Engineer: The target is a Roadblock/LAMTOR2 domain-containing protein from Gammaproteobacteria.

Target sequence: MPANTELRDYADSAFGQHMENYAAIDLICLATSDGFPIVSRSLDRIHFELDTLAAASSTLHSVSNAVSKQILLKPFRVAFIESEKGNVAFVSLQLQQGEFVLTMSADESMNIGQLRVMISRLAEQISNNFH

Starting nanobody, numbered sequentially: QVQLVQSGGGLVQAGGSLRLSCAASVRLSSIFLMGWYRQAPGKQRELVADILDDGGTLYADSGKGRFTISRDNAKNTVYLQMNRLKPEDTAVYYCHAVGKDYGGAQAWGQGTQVTVSS

Folding the sequences together gives this model.
């Protein structure tokens, strides 16, 4: 899609930079909130289907948003999944091109606080260029 | 609670250089990320540069190629070297740190004025 080409290229470069600068990060994915993937980067050892992850991120975004609005009367911002061998974060991202979900996963050497910082840093970097 | 004490800053002519310093009250090994934000009059605070505990750096586009962030673990201090300064770099610069704790506790320095005259 022509409107998303600049976003895709910028995000791809930013993903590469973040993964080169911190080895604990093993996957980063940007998708529309309705489940269409824009771009992703991952280490070779990470097995995933991009379309499946984008759809899962969309579902997580929708459910999390519903819960946040019901309880706090506010939209969803970030969600975390702690797993045995690592953590995953999902951030809602509002850009001029629409609403997106940014996903970042990292191994167990990066705790939730660190992961929160890293995904927020990347989200801000993208937002500042496409707000 | 981590305390950050800034030094450096001031007035400089366009094209000049300044080095900002930020000393932490704890060893840098207990800090996940340190960096610098700036806020110009009438603008929102924006990231300038940061450095991770493993040495990885990130630079905002506005200062890329002109600014360098570095750290000295022995002195618990992070530096921002700013070269080829422009009037657009005029702002209050804030040191920022995020701890390694589960909650990612944040600390901010007191702020240092940088003024670049044409």

Analyst: All structures and binding outcomes here are computed predictions, not assay measurements.

Engineer: What does L33P do in the binder's CDR1?

Analyst: It is predicted to weaken binding greatly. Leu33 only grazes the target's Val117 and Arg121, yet proline leaves no reliable pose, perhaps because its rigid ring distorts the backbone.

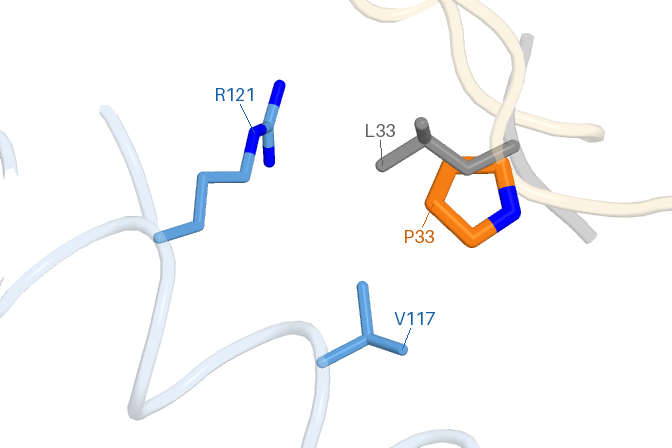
L33P on the parent's pose near target Val117 and Arg121, with the old side chain gray, the new one orange and target residues blue. The close-ups each come from a single predicted structure, whose polar contacts are dashed; the discussion ignores those that don't recur across predictions.

Engineer: And Y102R, in CDR3?

Analyst: That is predicted to be neutral, so Tyr102 stays. Tyrosine hydrogen-bonds to the target's Glu82 and rests against Ile112, while arginine forms a salt bridge with Glu82 and leans on Asn111. Both keep a backbone hydrogen bond to Gly113, suggesting an even trade.

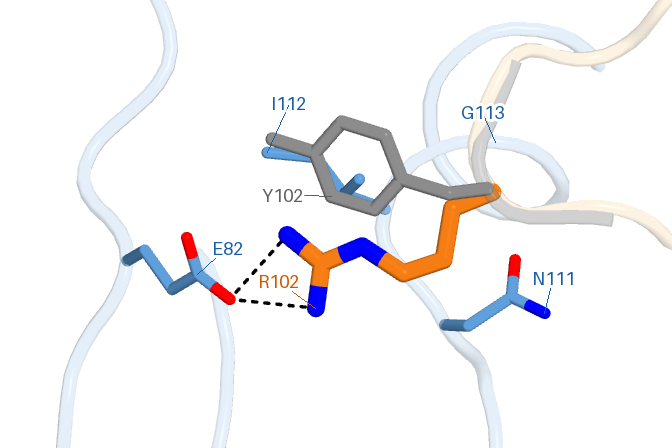
Y102R beside target Glu82, Asn111, Ile112 and Gly113.

Engineer: What about D50S in CDR2?

Analyst: It is predicted to diminish binding sharply, and the placement becomes uncertain. Asp50 forms a salt bridge with the target's Arg121, which short, uncharged serine cannot reproduce.

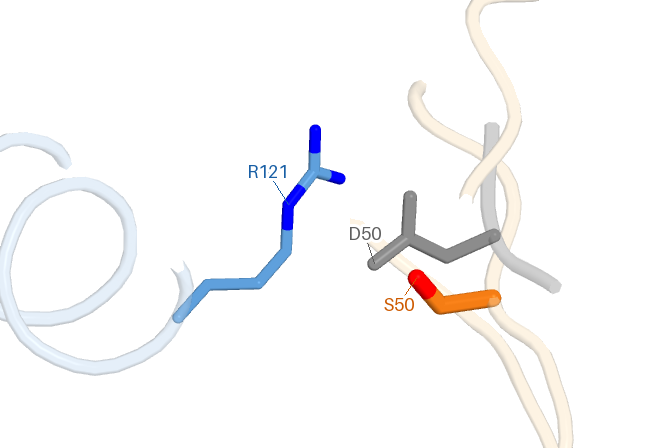
D50S with target Arg121.

Engineer: How does G56Q+Y102P fare?

Analyst: The pair is predicted to be strongly deleterious, with no dependable pose. Gly56 in CDR2 only brushes the target's Asn21. Proline at 102 lacks both the hydroxyl that reaches Glu82 and a backbone NH, making it a plausible cause, though neither replacement is isolated.

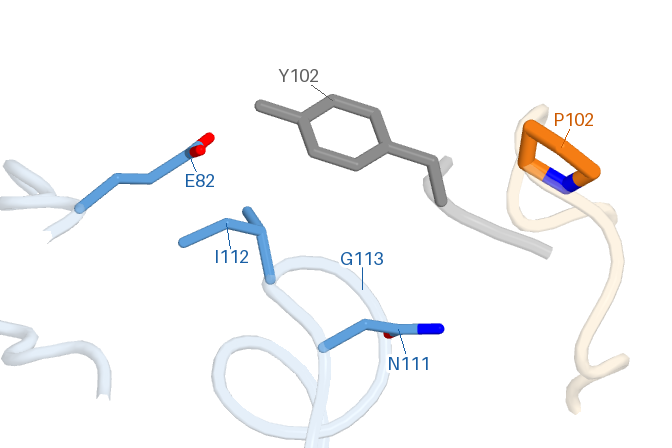
Y102P on the parent's pose, near target Glu82, Ile112 and Gly113.

Engineer: What happens with L52G in CDR2?

Analyst: It is predicted to leave binding about unchanged, and is not kept. Leu52 nestles against the target's Tyr22, Met118 and Arg121, whereas glycine makes no lasting contact. A shift in pose may compensate: the binder's Leu33 and Asp50 reach Tyr22, and its Leu58 moves from Arg121 to Gln17.

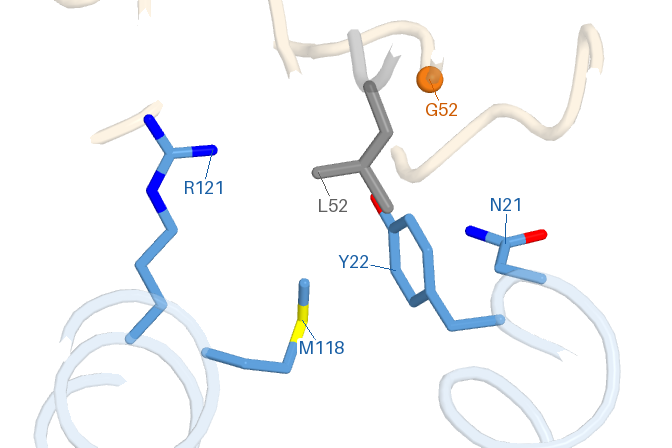
L52G near target Tyr22, Met118 and Arg121.

Engineer: And F32V+Y102R?

Analyst: Together they are predicted to weaken binding severely, leaving no credible pose. Phe32 in CDR1 lies against the target's Tyr22, Gln114, Val117 and Met118. Since Y102R alone is tolerated, the likely cause is valine, too small to cover that largely hydrophobic patch.

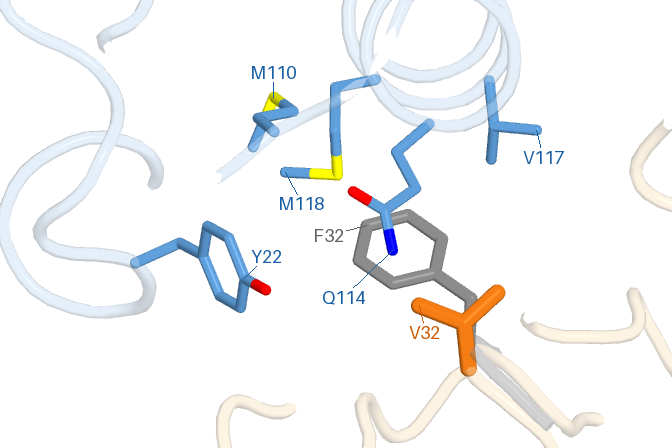
F32V on the parent's pose, among target Tyr22, Gln114, Val117 and Met118.

Engineer: What does L33Y+D54Q do?

Analyst: It is predicted to boost binding, and this design becomes the parent. Tyr33 settles against the target's Val117, which leucine only skims. In CDR2, Gln54 contacts Tyr22 as aspartate does, but without the charge. Either or both could contribute.

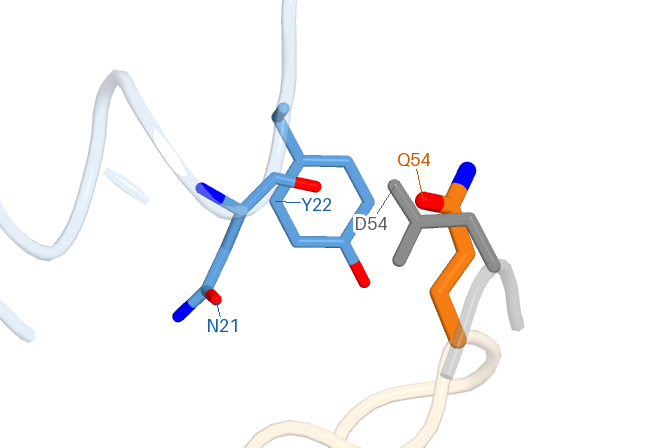
D54Q beside target Asn21 and Tyr22.

Engineer: What if Q54D restores the aspartate?

Analyst: That is predicted to diminish binding greatly. Asp54 keeps its contact with the target's Tyr22 and adds a hydrogen bond, and the binder's backbone at 56 and 57 bonds to Arg121. However, Tyr102 loses Ile112 and its backbone bond to Gly113, and Asp50 lies less snugly against Arg121. Gln54 therefore seems important alongside Tyr33, perhaps by keeping both loops seated.

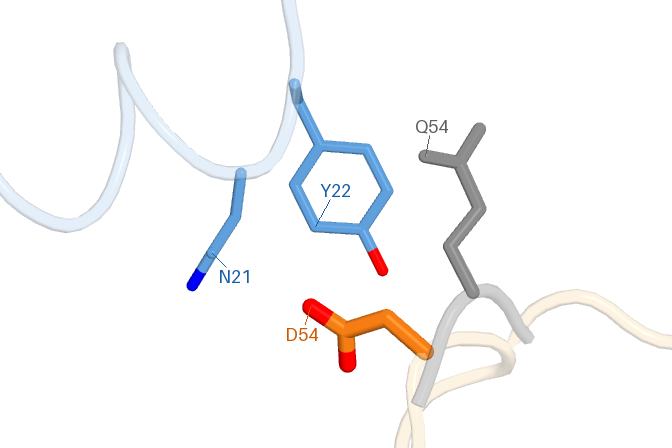
Q54D beside target Asn21 and Tyr22.

Engineer: How about F32Y?

Analyst: It is predicted to be highly deleterious, with no trustworthy pose. Tyrosine adds only a hydroxyl, but the spot that phenylalanine fills between the target's Tyr22, Gln114, Val117 and Met118 may have neither room nor a polar partner for it.

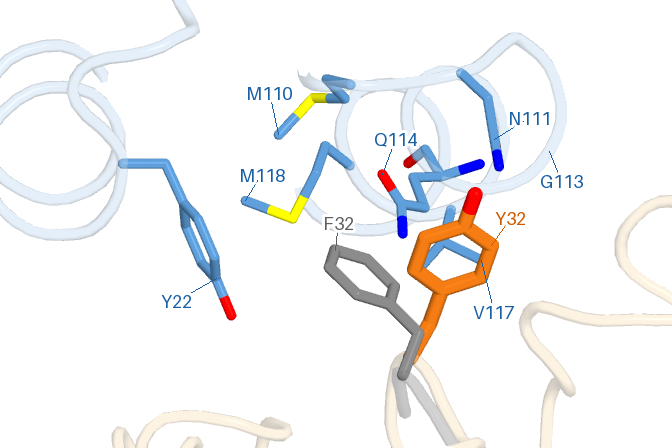
F32Y on the parent's pose, among target Tyr22, Gln114, Val117 and Met118.

Engineer: And F32N+Y102L?

Analyst: This design is predicted to weaken binding drastically, and its pose is unresolved. Asparagine puts a small polar group where Phe32 covers the target's Val117 and Met118, and leucine cannot hydrogen-bond to Glu82 as Tyr102 does. Either loss could be responsible.

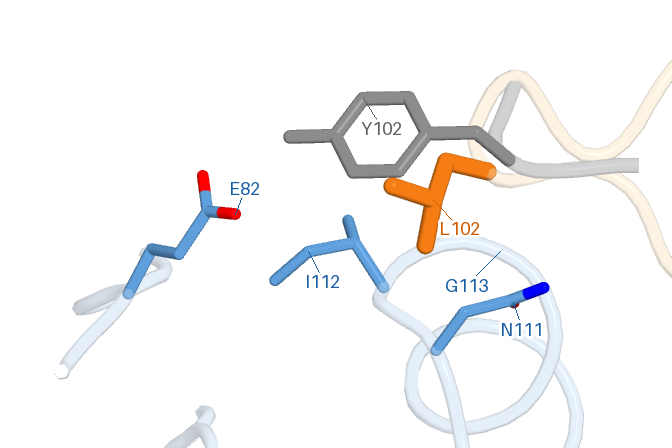
Y102L on the parent's pose, near target Glu82, Ile112 and Gly113.

Engineer: What comes of G56V+G104S?

Analyst: It is predicted to diminish binding. Val56 makes firmer contact with the target's Asn21 than glycine does. In CDR3, though, Ser104 merely grazes Gly113, and three backbone hydrogen bonds disappear: from the binder's 103 and 104 to Arg116, and from Tyr102 to Gly113. The loop may need glycine's flexibility at 104, but the pairing leaves that uncertain.

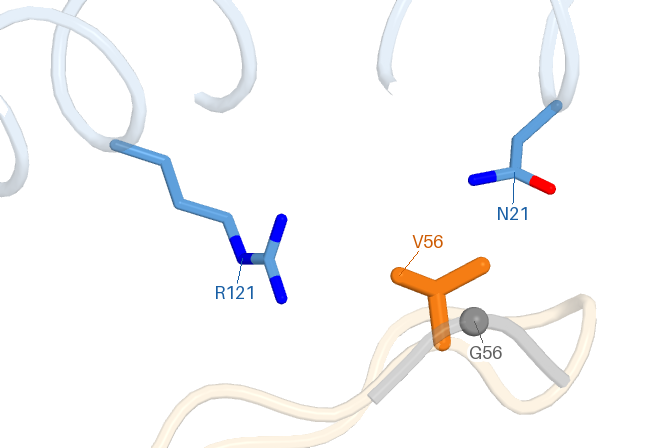
G56V near target Asn21 and Arg121.

Engineer: What about F32Y+L52S?

Analyst: The combination is predicted to be strongly deleterious, with no settled pose. Both replacements bring hydroxyls to where nonpolar side chains meet the target's Tyr22 and Met118. F32Y does comparable damage alone, so this says little about serine.

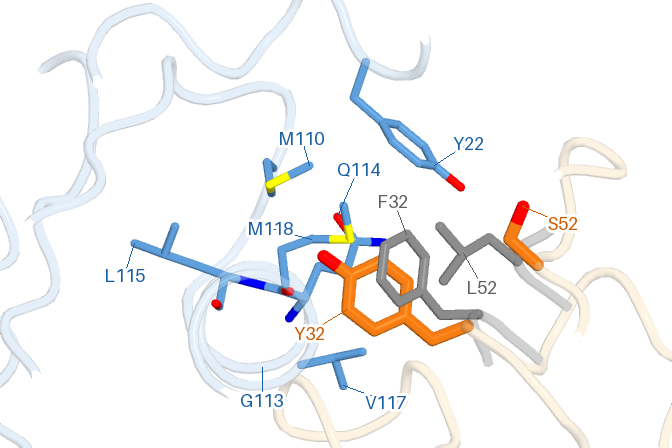
F32Y+L52S on the parent's pose, near target Tyr22, Val117 and Met118.

Engineer: And G56W?

Analyst: It is predicted to strengthen binding, and joins the parent. Where glycine only brushes the target's Asn21 and Arg121, tryptophan spreads across both, plus Gln17, His18 and Tyr22. That broad ring contact apparently outweighs losing the binder's Gly104 backbone bond to Arg116.

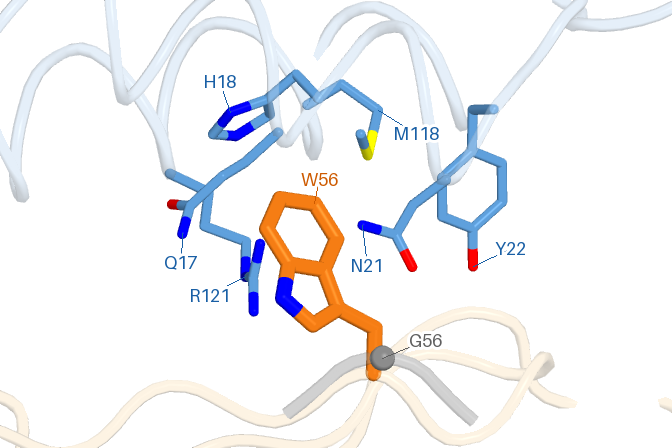
G56W among target Gln17, His18, Asn21, Tyr22 and Arg121.

Engineer: How does Y102R fare in this parent?

Analyst: Again it is predicted to be neutral, and tyrosine remains. The hydrogen bond to the target's Glu82 becomes a salt bridge, contact moves from Ile112 to Asn111, and the backbone bond to Gly113 persists.

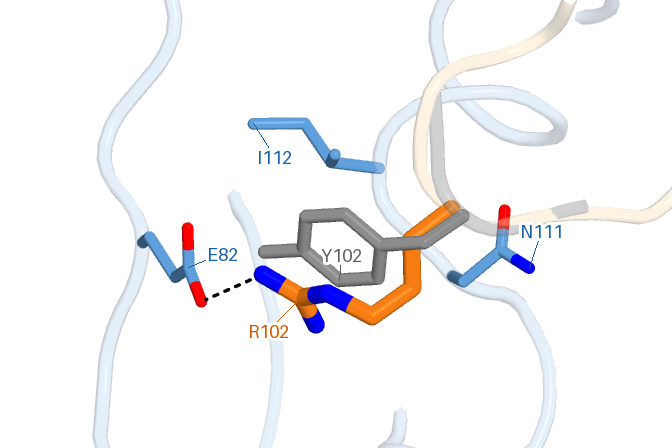
Y102R beside target Glu82, Asn111 and Ile112.

Engineer: And Y102K?

Analyst: Lysine is predicted to weaken binding. It gives up tyrosine's contacts with the target's Glu82, Ile112 and Gly113 and only skims Asn111, while the binder's Gly103 loses its bond to Arg116. Positive charge alone seems insufficient; tyrosine and arginine may fit because both have long reach and a flat, hydrogen-bonding end.

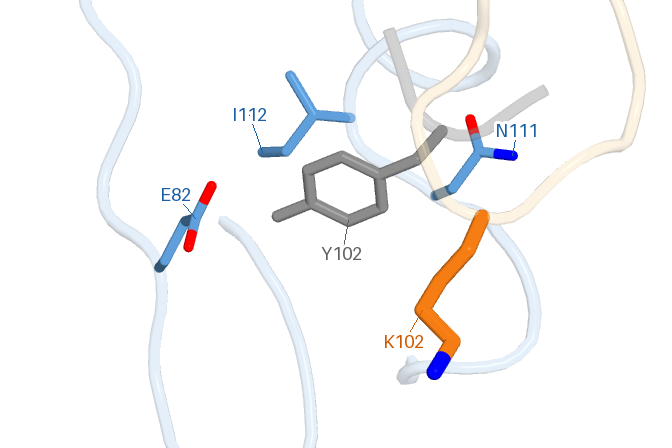
Y102K beside target Glu82, Asn111 and Ile112.

Engineer: What does F32Y do with Trp56 present?

Analyst: It is still predicted to diminish binding steeply, with no reliable pose. Tryptophan's added contacts apparently cannot offset disturbing phenylalanine's fit against the target's Tyr22, Gln114, Val117 and Met118.

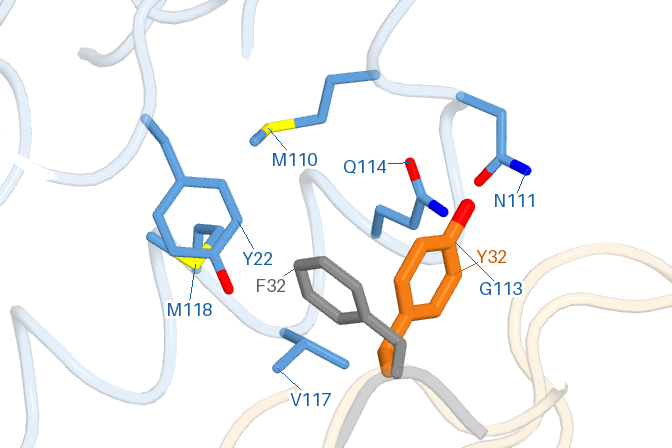
F32Y on the parent's pose, surrounded by target Tyr22, Gln114, Val117 and Met118.

Engineer: What about G103V in CDR3?

Analyst: It is predicted to be beneficial, and is carried forward. Glycine and valine make the same backbone hydrogen bond to the target's Arg116, so the contacts do not explain the gain. Valine might stiffen the loop in a useful shape.

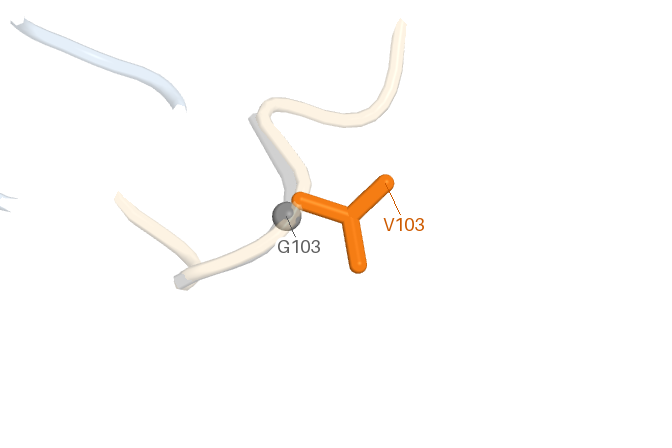
G103V, with no target residue close enough to be drawn.

Engineer: And W56N+T57K in CDR2?

Analyst: They are predicted to weaken binding substantially, so the parent stands. Asn56 keeps the target's Asn21 and forms a backbone bond to Arg121, but gives up Gln17, His18 and Tyr22. Lys57, like threonine, only grazes Arg121, and the binder's Gln54 loses a backbone bond to Tyr22. Removing the large ring is the likelier cause, though lysine's charge near Arg121 could contribute.

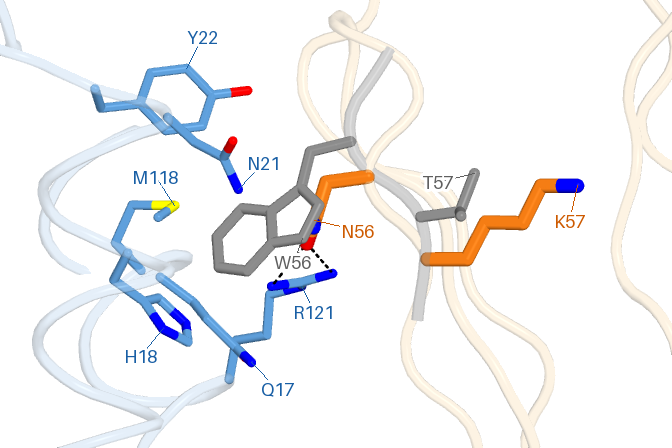
W56N+T57K near target Gln17, His18, Asn21, Tyr22 and Arg121.

Engineer: Which design is best overall?

Analyst: The one carrying L33Y+D54Q+G56W+G103V. It is predicted to strengthen binding greatly over the start, and its modelled interface is confident.

Final sequence: QVQLVQSGGGLVQAGGSLRLSCAASVRLSSIFYMGWYRQAPGKQRELVADILDQGWTLYADSGKGRFTISRDNAKNTVYLQMNRLKPEDTAVYYCHAVGKDYVGAQAWGQGTQVTVSS

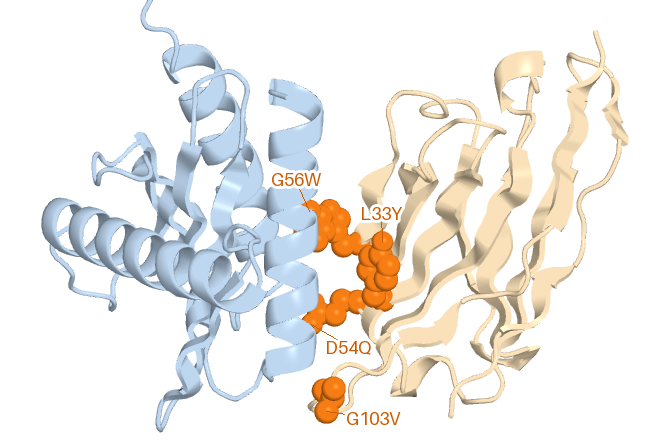
The final complex, with the target pale blue, the binder pale orange and side chains that differ from the start as orange spheres.

Engineer: What does this target want from a binder?

Analyst: The predictions favor Phe32 on the target's patch of Tyr22, Gln114, Val117 and Met118, and an acidic Asp50 opposite Arg121. Around these, they favor Tyr33 against Val117 together with uncharged Gln54 against Tyr22, and a broad aromatic, Trp56, over Gln17, His18 and Asn21. The binder's Leu52 is more forgiving than its contacts suggest.

In CDR3, they favor tyrosine or arginine at 102 to reach the target's Glu82, valine at 103, and intact backbone bonds to Asn111, Gly113 and Arg116. They argue against tyrosine or valine at 32, proline at 33, serine at 50, aspartate at 54 alongside Tyr33, and lysine at 102. Shrinking Trp56 or replacing Gly104 also looks risky, though that evidence comes from paired replacements.